# Designing a minibinder for a bacterial transcriptional regulator

The target is a bacterial DNA-binding transcriptional regulator, or possibly one domain of it. Its site is broad and mostly helical, mixing aromatic patches with charged side chains.

Target sequence: MKIERVLTKKEEKLAEERFYEAIMSLNDVDEYRSFFNDIFTPAEFESIKDRWSVAELLDKGYTYREIKTMTGVSLTTIGRVARFLFDGANGYKVALERIKTNERKN

Starting binder, 78 residues: QDAFDYLLEALLSTGGEDGKKAILAVVMASLKSMAEDAADGDDDDDDDDDDENLTEEDIAAMQARYMKWYKKYKGEDQ

The two are predicted to dock like this:
Amino acid sequence: MKIERVLTKKEEKLAEERFYEAIMSLNDVDEYRSFFNDIFTPAEFESIKDRWSVAELLDKGYTYREIKTMTGVSLTTIGRVARFLFDGANGYKVALERIKTNERKN
Amino acid sequence: QDAFDYLLEALLSTGGEDGKKAILAVVMASLKSMAEDAADGDDDDDDDDDDENLTEEDIAAMQARYMKWYKKYKGEDQ
């Protein structure tokens, strides 16, 4: 029974570490796809995929309206992803840089 | 093939922990972005409703801000 979901700061860190361990244990695309399909609702997973698409298009310099037309994602959400990409913790930026490096090698 | 599947394929093709860490970083960034949307009342269930409160002036300001970030991002000499 959960009247209110409250985790201590220590418990949240432990849960995050277990999630990281699960990610690191998977070995191929099919395992990752299956895992994400299991842990996320379809709406959650679609939102995650959409935000990656938006980040990729922002990196290429498309306008917000072009990105909305291309992805169907709201302008409000596109703006928030832009903040994460350009002025945030750089999670999207790291992935974009790694993909660009891999593309050069291929 | 959608962009996310391509992301998985590209990052896993390196065969190392760095690819897996990058996948994790994308997922975590997206989850944080979704959490901020929820905290601000910007529900992603219907993206069209989120935009209905934006004027043309609001959109122009957002676009201008993005262009400033983008120039800084591509310049990387700040």
């Amino acid at each position: 029974m959960k009247i209110e979901r409250v985790l201590t700061k220590k418990e949240e860190k432990l849960a995050e570490e277990r999630f990281y361990e699960a990610i690191m244990s998977l070995n191929d695309v099919d395992e990752y796809r299956s895992f994400f399909n299991d842990i996320f609702t379809p709406a959650e997973f679609e939102s995650i995929k959409d935000r990656w698409s938006v980040a990729e298009l922002l990196d290429k310099g498309y306008t917000y309206r072009e990105i909305k037309t291309m992805t169907g994602v709201s302008l409000t959400t596109i703006g928030r992803v832009a903040r994460f990409l350009f002025d945030g913790a750089n999670g999207y930026k790291v992935a974009l840089e790694r993909i660009k490096t891999n593309e050069r090698k291929n | 093939q959608d962009a996310f599947d391509y992301l998985l394929e590209a990052l896993l093709s390196t065969g190392g922990e760095d690819g897996k860490k990058a996948i994790l970083a994308v997922v975590m960034a997206s989850l944080k972005s979704m959490a901020e949307d929820a905290a601000d009342g910007d529900d992603d269930d219907d993206d069209d409703d989120d935009d209905e409160n934006l004027t043309e002036e609001d959109i122009a300001a957002m676009q201008a801000r993005y262009m400033k970030w983008y120039k800084k991002y591509k310049g990387e000499d700040q």

All structures and binding outcomes here are computed predictions, not laboratory measurements. Each variant makes several swaps in the running best, so no single swap's effect is isolated. Swapped residues belong to the binder, and their contact partners to the target.

## Phe4Leu + Glu17Ser + Asp40Glu

Phe4 rests against target Phe36, Phe45, Lys49 and Trp52, Glu17 touches Met24, and Asp40 pairs with Arg80. What happens to binding with these swaps?

Prediction: Binding decreases, and the starting design remains the running best.

Leu4 loses Phe36 and Trp52, Ser17 only grazes Met24, and Glu40 keeps the salt bridge. Reduced aromatic packing is the likely cost.

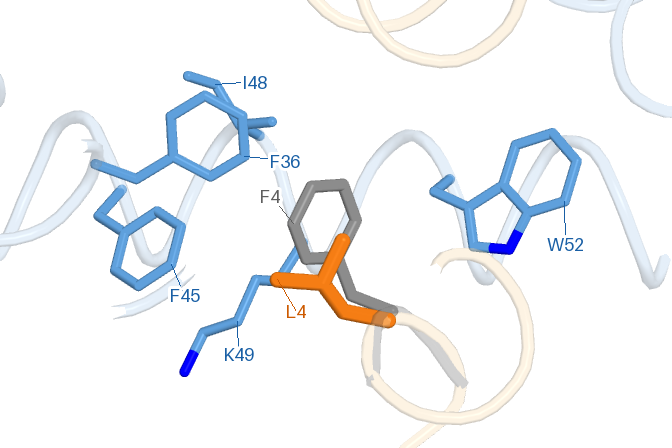
Phe4Leu, old side chain gray and new orange, with target Phe36, Phe45 and Trp52 in blue. These views use one predicted model apiece and draw its polar contacts as dashes; some don't hold up in repeat predictions, and the text doesn't count them.

## Leu7Met + Leu24Ala + Ala38Lys + Asp45Ala

Leu7 touches target Trp52 and Ile99, and Leu24 meets Phe19, Tyr20 and Ile23. The other two have no stable partners. How would you characterise the outcome?

Prediction: Improved binding. This becomes the running best.

Met7 keeps both partners. Ala24 gives up Phe19, while binder Met28 gains target Glu16, so a smaller side chain may let helix 2 settle better.

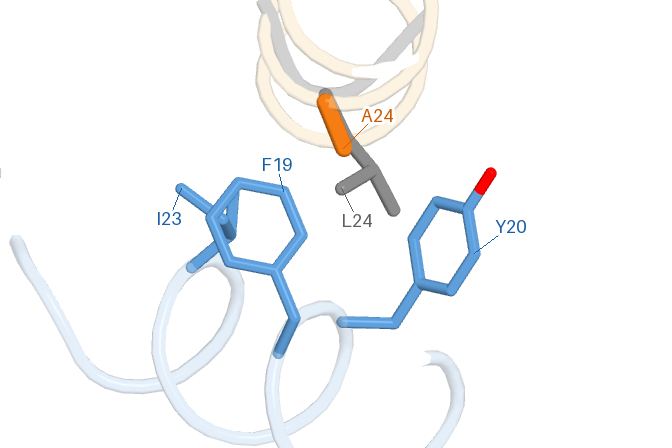
Leu24Ala beside target Phe19, Tyr20 and Ile23.

## Ala24Leu + Ser33Asp + Asp47Ser

Ala24 touches target Tyr20 and Ile23, Ser33 hydrogen-bonds to Arg51, and Asp47 meets Ser74. Is this variant bad news?

Prediction: Yes, binding weakens.

Leu24 regains Phe19 and Asp33 forms a salt bridge with Arg51, but Ser47 hardly reaches Ser74. Binder Ser30 loses its Arg51 packing and a backbone hydrogen bond to Tyr92, suggesting that helix 2 shifts.

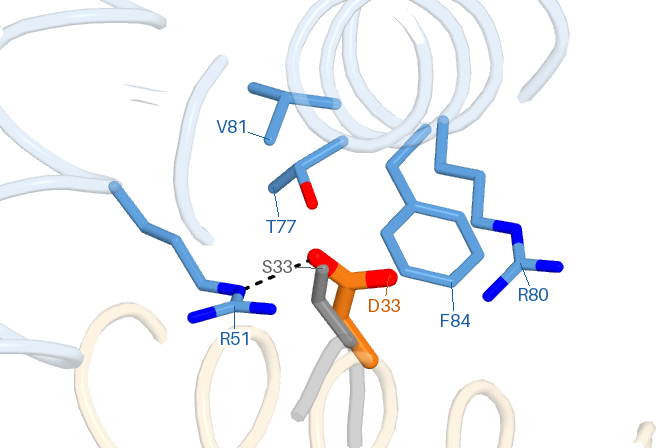
Ser33Asp near target Arg51 and Phe84.

## Ala3Tyr + Ile23Ser + Asp44Leu + Leu54Arg

Ala3's backbone hydrogen-bonds to target Trp52, Ile23 touches Tyr32, Leu54 touches Leu75, and Asp44 has no lasting contact. Better, worse or tie?

Prediction: Far worse.

Tyr3 adds packing and Arg54 hydrogen-bonds to Thr76, but Ser23 nearly loses Tyr32 and Leu44 only skims the target. Putting polar serine against an aromatic patch may outweigh the gains.

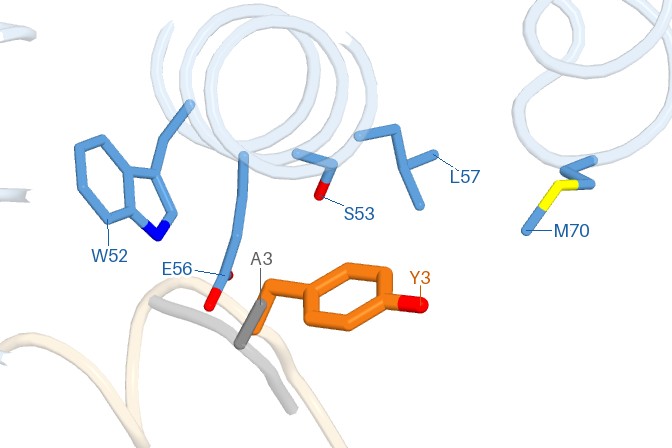
Ala3Tyr near target Trp52, Ser53, Glu56 and Leu57.

## Tyr6His + Val27Phe + Ser33Trp

Tyr6 hydrogen-bonds to target Glu103 and Ser33 to Arg51, while Val27 sits among Phe19, Phe36 and Phe40. What is your verdict?

Prediction: Very unfavourable; binding drops sharply.

Both hydrogen bonds vanish, although Phe27 and Trp33 touch more residues. Their bulky rings probably displace helix 2, since binder Ser30 again loses contacts.

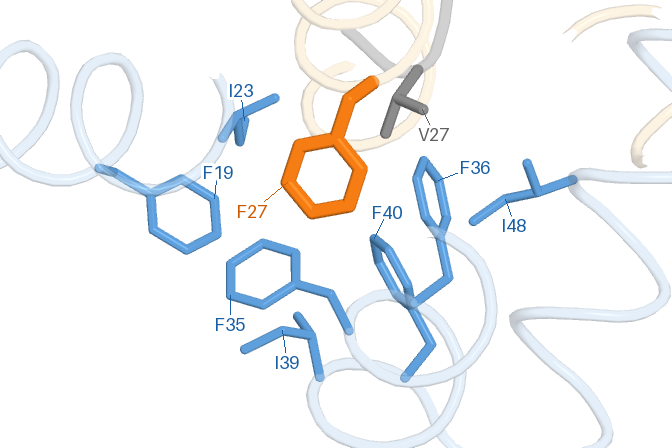
Val27Phe among target Phe19, Phe36 and Phe40.

## Ala25Tyr + Val27Leu + Met34Thr + Tyr66Met

Ala25 touches target Gly91, Val27 the three phenylalanines, and Met34 Glu44, Ser47 and Arg51. Tyr66 hydrogen-bonds to the Leu58 and Tyr62 backbones. How does complex formation respond?

Prediction: It is strongly disfavoured.

Tyr25 adds Val94, but Leu27 trades Phe40 for Ile48, Thr34 has only a hydrogen bond to Arg51, and Met66 loses both backbone bonds. Poorer packing along helix 2 plausibly contributes.

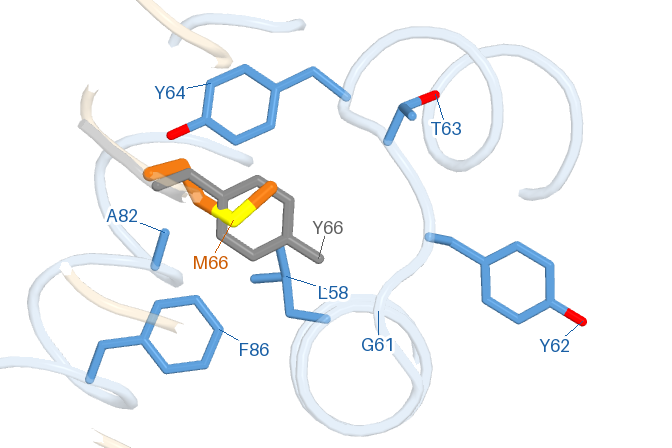
Tyr66Met beside target Leu58, Tyr62, Tyr64 and Phe86.

## Phe4Ala + Leu12Met + Ser30Asn + Lys38Ile

Phe4 occupies its aromatic patch, Leu12 touches target Asp28, Val29 and Tyr32, and Ser30 meets Ile48, Arg51 and Tyr92. Lys38 lacks a regular partner. What happens to binding?

Prediction: Binding decreases greatly.

Ala4 retains only Lys49, Met12 loses Asp28, and Asn30 loses Arg51 and one bond to Tyr92. Emptying the aromatic patch while crowding position 30 could explain the fall.

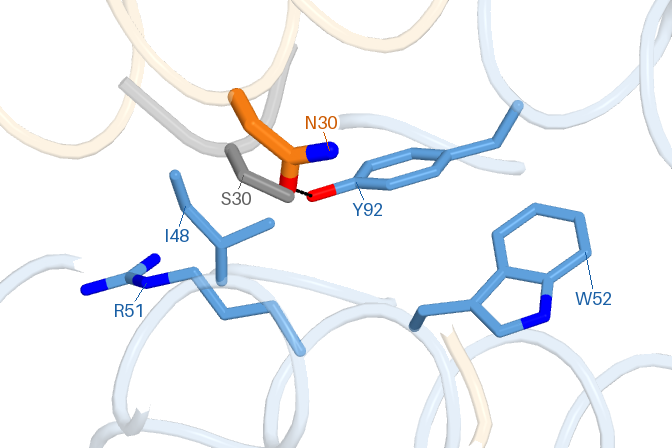
Ser30Asn among target Ile48, Arg51, Trp52 and Tyr92.

## Met7Leu + Ser33Thr + Glu36Ala + Lys38Ala

Met7 touches target Trp52 and Ile99, Ser33 bonds to Arg51, and Glu36 pairs with Arg80 and Arg83. Lys38 remains unengaged. How would you describe the result?

Prediction: Impaired binding.

Leu7 and Thr33 preserve those contacts, but Ala36 loses both salt bridges. The target's arginines probably favour an acid here.

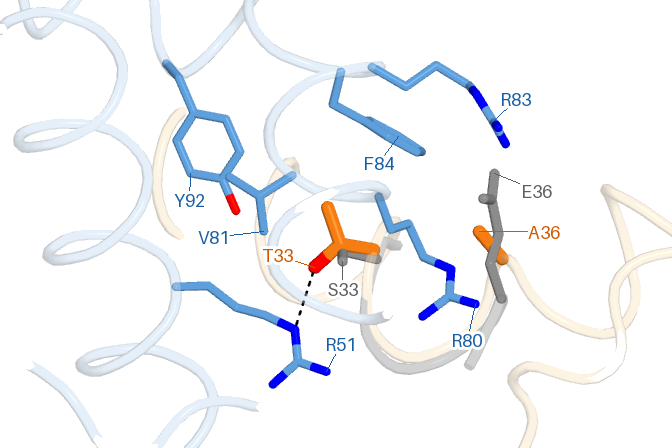
Ser33Thr + Glu36Ala near target Arg51, Arg80, Arg83 and Phe84.

## Met7Tyr + Val27Met + Met34Lys + Tyr73Val

Met7, Val27 and Met34 pack as before, while Tyr73 hydrogen-bonds to target Asp59 and touches Leu85, Phe86 and Lys93. Are these swaps bad news?

Prediction: Yes, binding is far weaker.

The binder cannot be placed reliably on the target, so contacts offer no explanation.

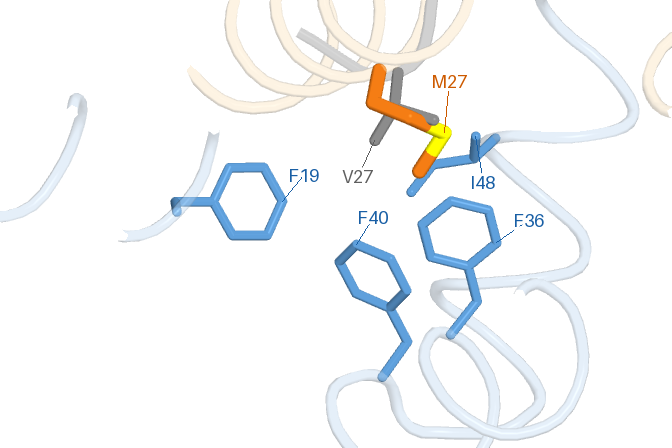
Val27Met with target Phe19, Phe36, Phe40 and Ile48.

## Ala10Leu + Asp51Leu + Lys74Arg

Ala10 touches target Ile99, Asp51 pairs with Lys68 and hydrogen-bonds to Leu75 and Thr76, and Lys74 pairs with Asp59. Which tag fits: better, worse or tie?

Prediction: Worse.

Leu10 gains contacts, but Arg74 loses Asp59. Leu51 cannot reproduce aspartate's salt bridge or hydrogen bonds, a likely penalty.

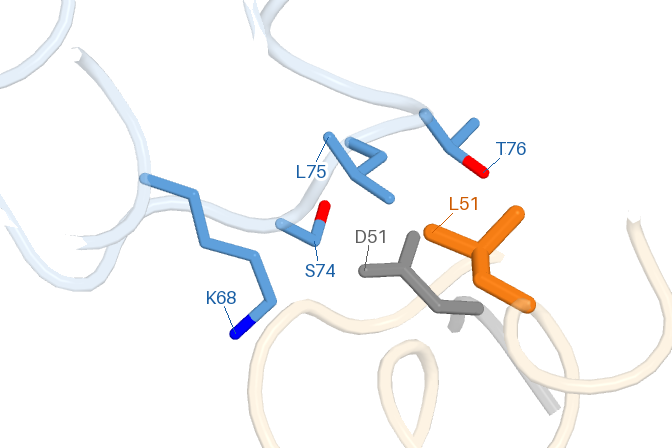
Asp51Leu beside target Lys68, Ser74, Leu75 and Thr76.

## Ala10Thr + Lys21Arg + Asp37Ala + Asp42Glu

Ala10 meets target Ile99 and Lys21 grazes Met24. Asp37 and Asp42 both pair with Arg80, Asp37 also with Arg51. What verdict would you give?

Prediction: Favourable; binding goes up, and these swaps carry forward.

Thr10 adds Asn102, Arg21 hydrogen-bonds to Tyr20, and Glu42 keeps Arg80. Ala37 gives up two salt bridges, perhaps affordable because other binder acids still surround Arg80.

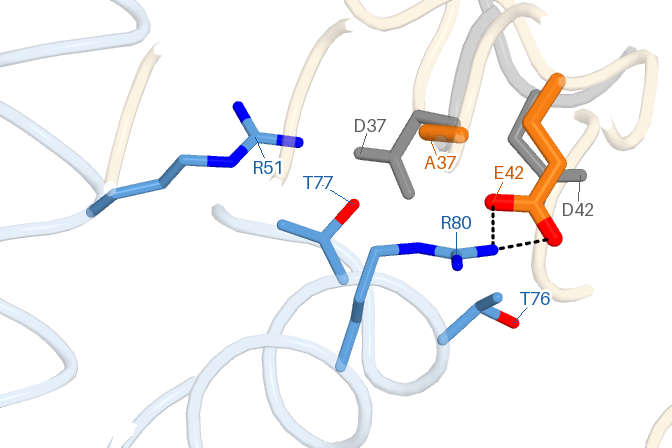
Asp37Ala + Asp42Glu near target Arg51 and Arg80.

## Asp2Asn + Leu11Tyr + Val26Ser

Asp2 brushes target Lys49, Leu11 touches Ile99, and Val26 lies against Trp52 and Tyr92. What do you expect for complex formation?

Prediction: It is heavily disfavoured.

Asn2 changes little and Tyr11 adds Ala95 and Arg98, but Ser26 loses Tyr92. Serine probably suits these aromatic neighbours less well than nonpolar valine.

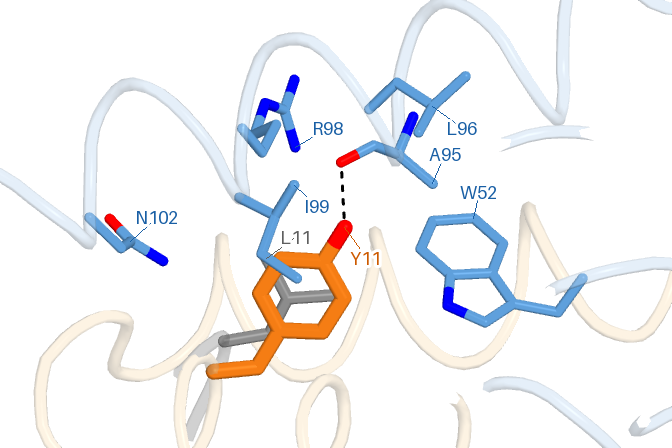
Leu11Tyr near target Ala95, Arg98 and Ile99.

## Thr14Ile + Asp50Asn + Lys72Arg

Thr14 touches target Asn102, Asp50's backbone bonds to Thr76, and Lys72 has no consistent partner. What happens to binding?

Prediction: Binding increases, giving a new running best.

Ile14 adds Arg98, Asn50 nestles against Thr76, and Arg72 forms a salt bridge with Asp87. Binder Asp47 also gains hydrogen bonds to Ser74 and Thr77. These gains plausibly add up.

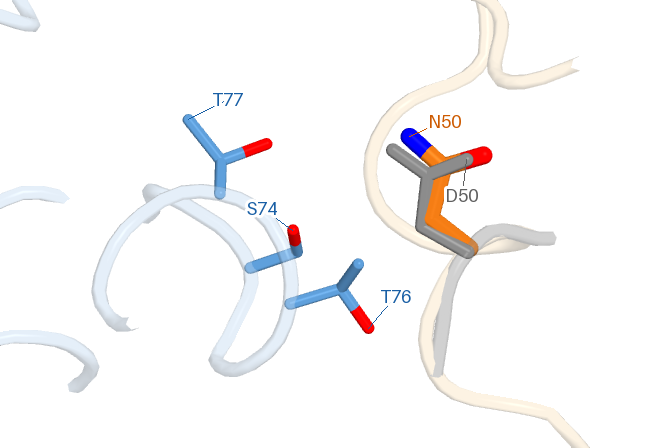
Asp50Asn beside target Ser74, Thr76 and Thr77.

## Val27Ile + Ser30Trp + Ser33Tyr + Met34Gln

Val27 meets the target's phenylalanines, Ser30 hydrogen-bonds to Ile48 and Tyr92, and Ser33 bonds to Arg51. Met34 touches Glu44, Ser47, Ile48 and Arg51. How would you characterise this variant?

Prediction: Severely impaired binding.

Ile27 keeps its partners, but both rings forfeit the serines' hydrogen bonds, though Trp30 makes one to Ser47. Gln34 scarcely reaches the target. This face seems too tight for large rings.

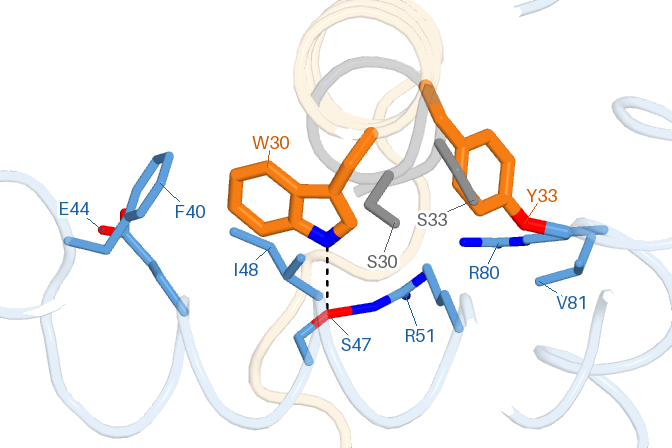
Ser30Trp + Ser33Tyr near target Ser47, Ile48, Arg51 and Arg80.

## Asp46His + Gln63Glu + Tyr66Arg

Asp46 has no stable contact. Gln63 hydrogen-bonds to the target backbone at Tyr64, and Tyr66 at Leu58 and Tyr62. Is this combination bad news?

Prediction: No, it is good news for binding, and becomes the running best.

Glu63 adds a hydrogen bond to Arg65's backbone, a role that suits a carboxylate. That may offset the bonds lost by Arg66, which now lies against Thr63 and Tyr64.

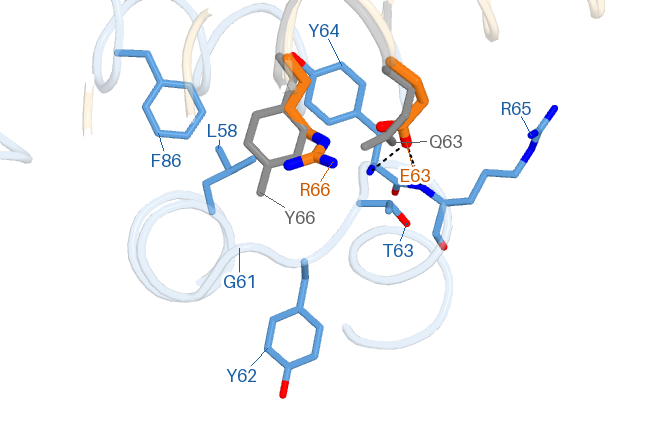
Gln63Glu + Tyr66Arg beside target Thr63, Tyr64 and Arg65.

## Ala24Asn + Asp44Glu + Ile59Thr

Ala24 touches target Tyr20 and Ile23, Asp44 now engages Ser47 and Arg51, and Ile59 meets Arg65 and Leu75. Better, worse or tie?

Prediction: Roughly a tie, so the running best stands.

Asn24 and Glu44 keep the same partners. Thr59 loses packing, perhaps balanced by binder Arg21 regaining target Tyr20.

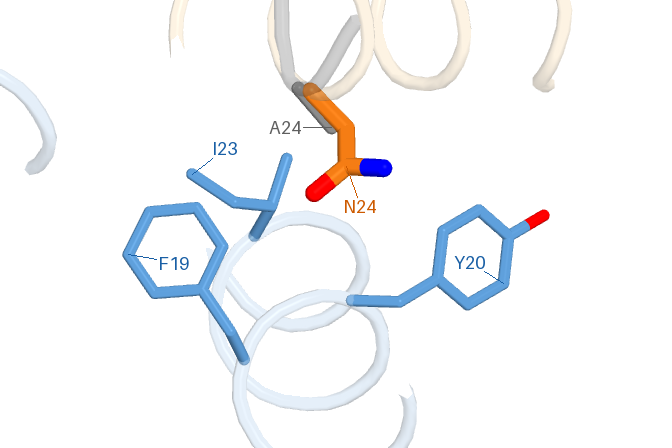
Ala24Asn beside target Phe19, Tyr20 and Ile23.

## What this target wants

The overall best, predicted to bind far better than the start, carries Leu7Met + Ala10Thr + Thr14Ile + Lys21Arg + Leu24Ala + Asp37Ala + Ala38Lys + Asp42Glu + Asp45Ala + Asp46His + Asp50Asn + Gln63Glu + Tyr66Arg + Lys72Arg. Its interface is modelled with confidence.

Final sequence: QDAFDYMLETLLSIGGEDGKRAIAAVVMASLKSMAEAKADGEDDAHDDDNDENLTEEDIAAMEARRMKWYKRYKGEDQ

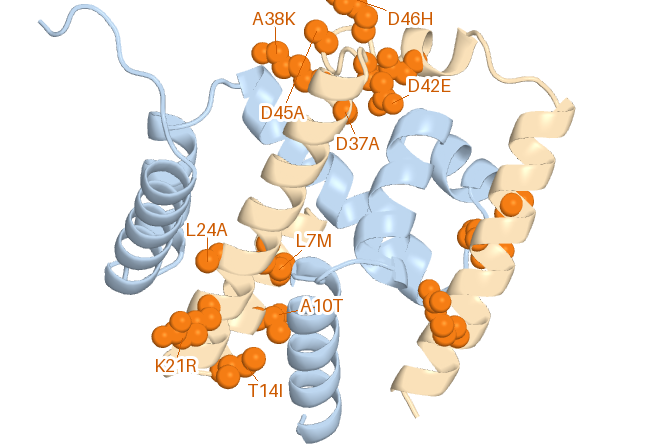
The final complex, target pale blue and binder pale orange, with side chains that differ from the start as orange spheres.

Judging from these grouped swaps, the predictions favour a nonpolar core, with binder Phe4, Val26 and Val27 against the target's aromatic rings and Met34 further along helix 2. They favour small hydrogen-bonding serines at binder positions 30 and 33, and alanine over leucine at 24.

Around that core, they favour binder acids at 36, 40 and 42 facing target Arg80, Asp51 and Glu63 bonding to the target backbone, and Arg72 reaching target Asp87. They argue against shrinking binder Phe4, putting serine at 23 or 26, enlarging Val27, or forcing large rings into 30 and 33, even where the bigger side chain touches more of the target.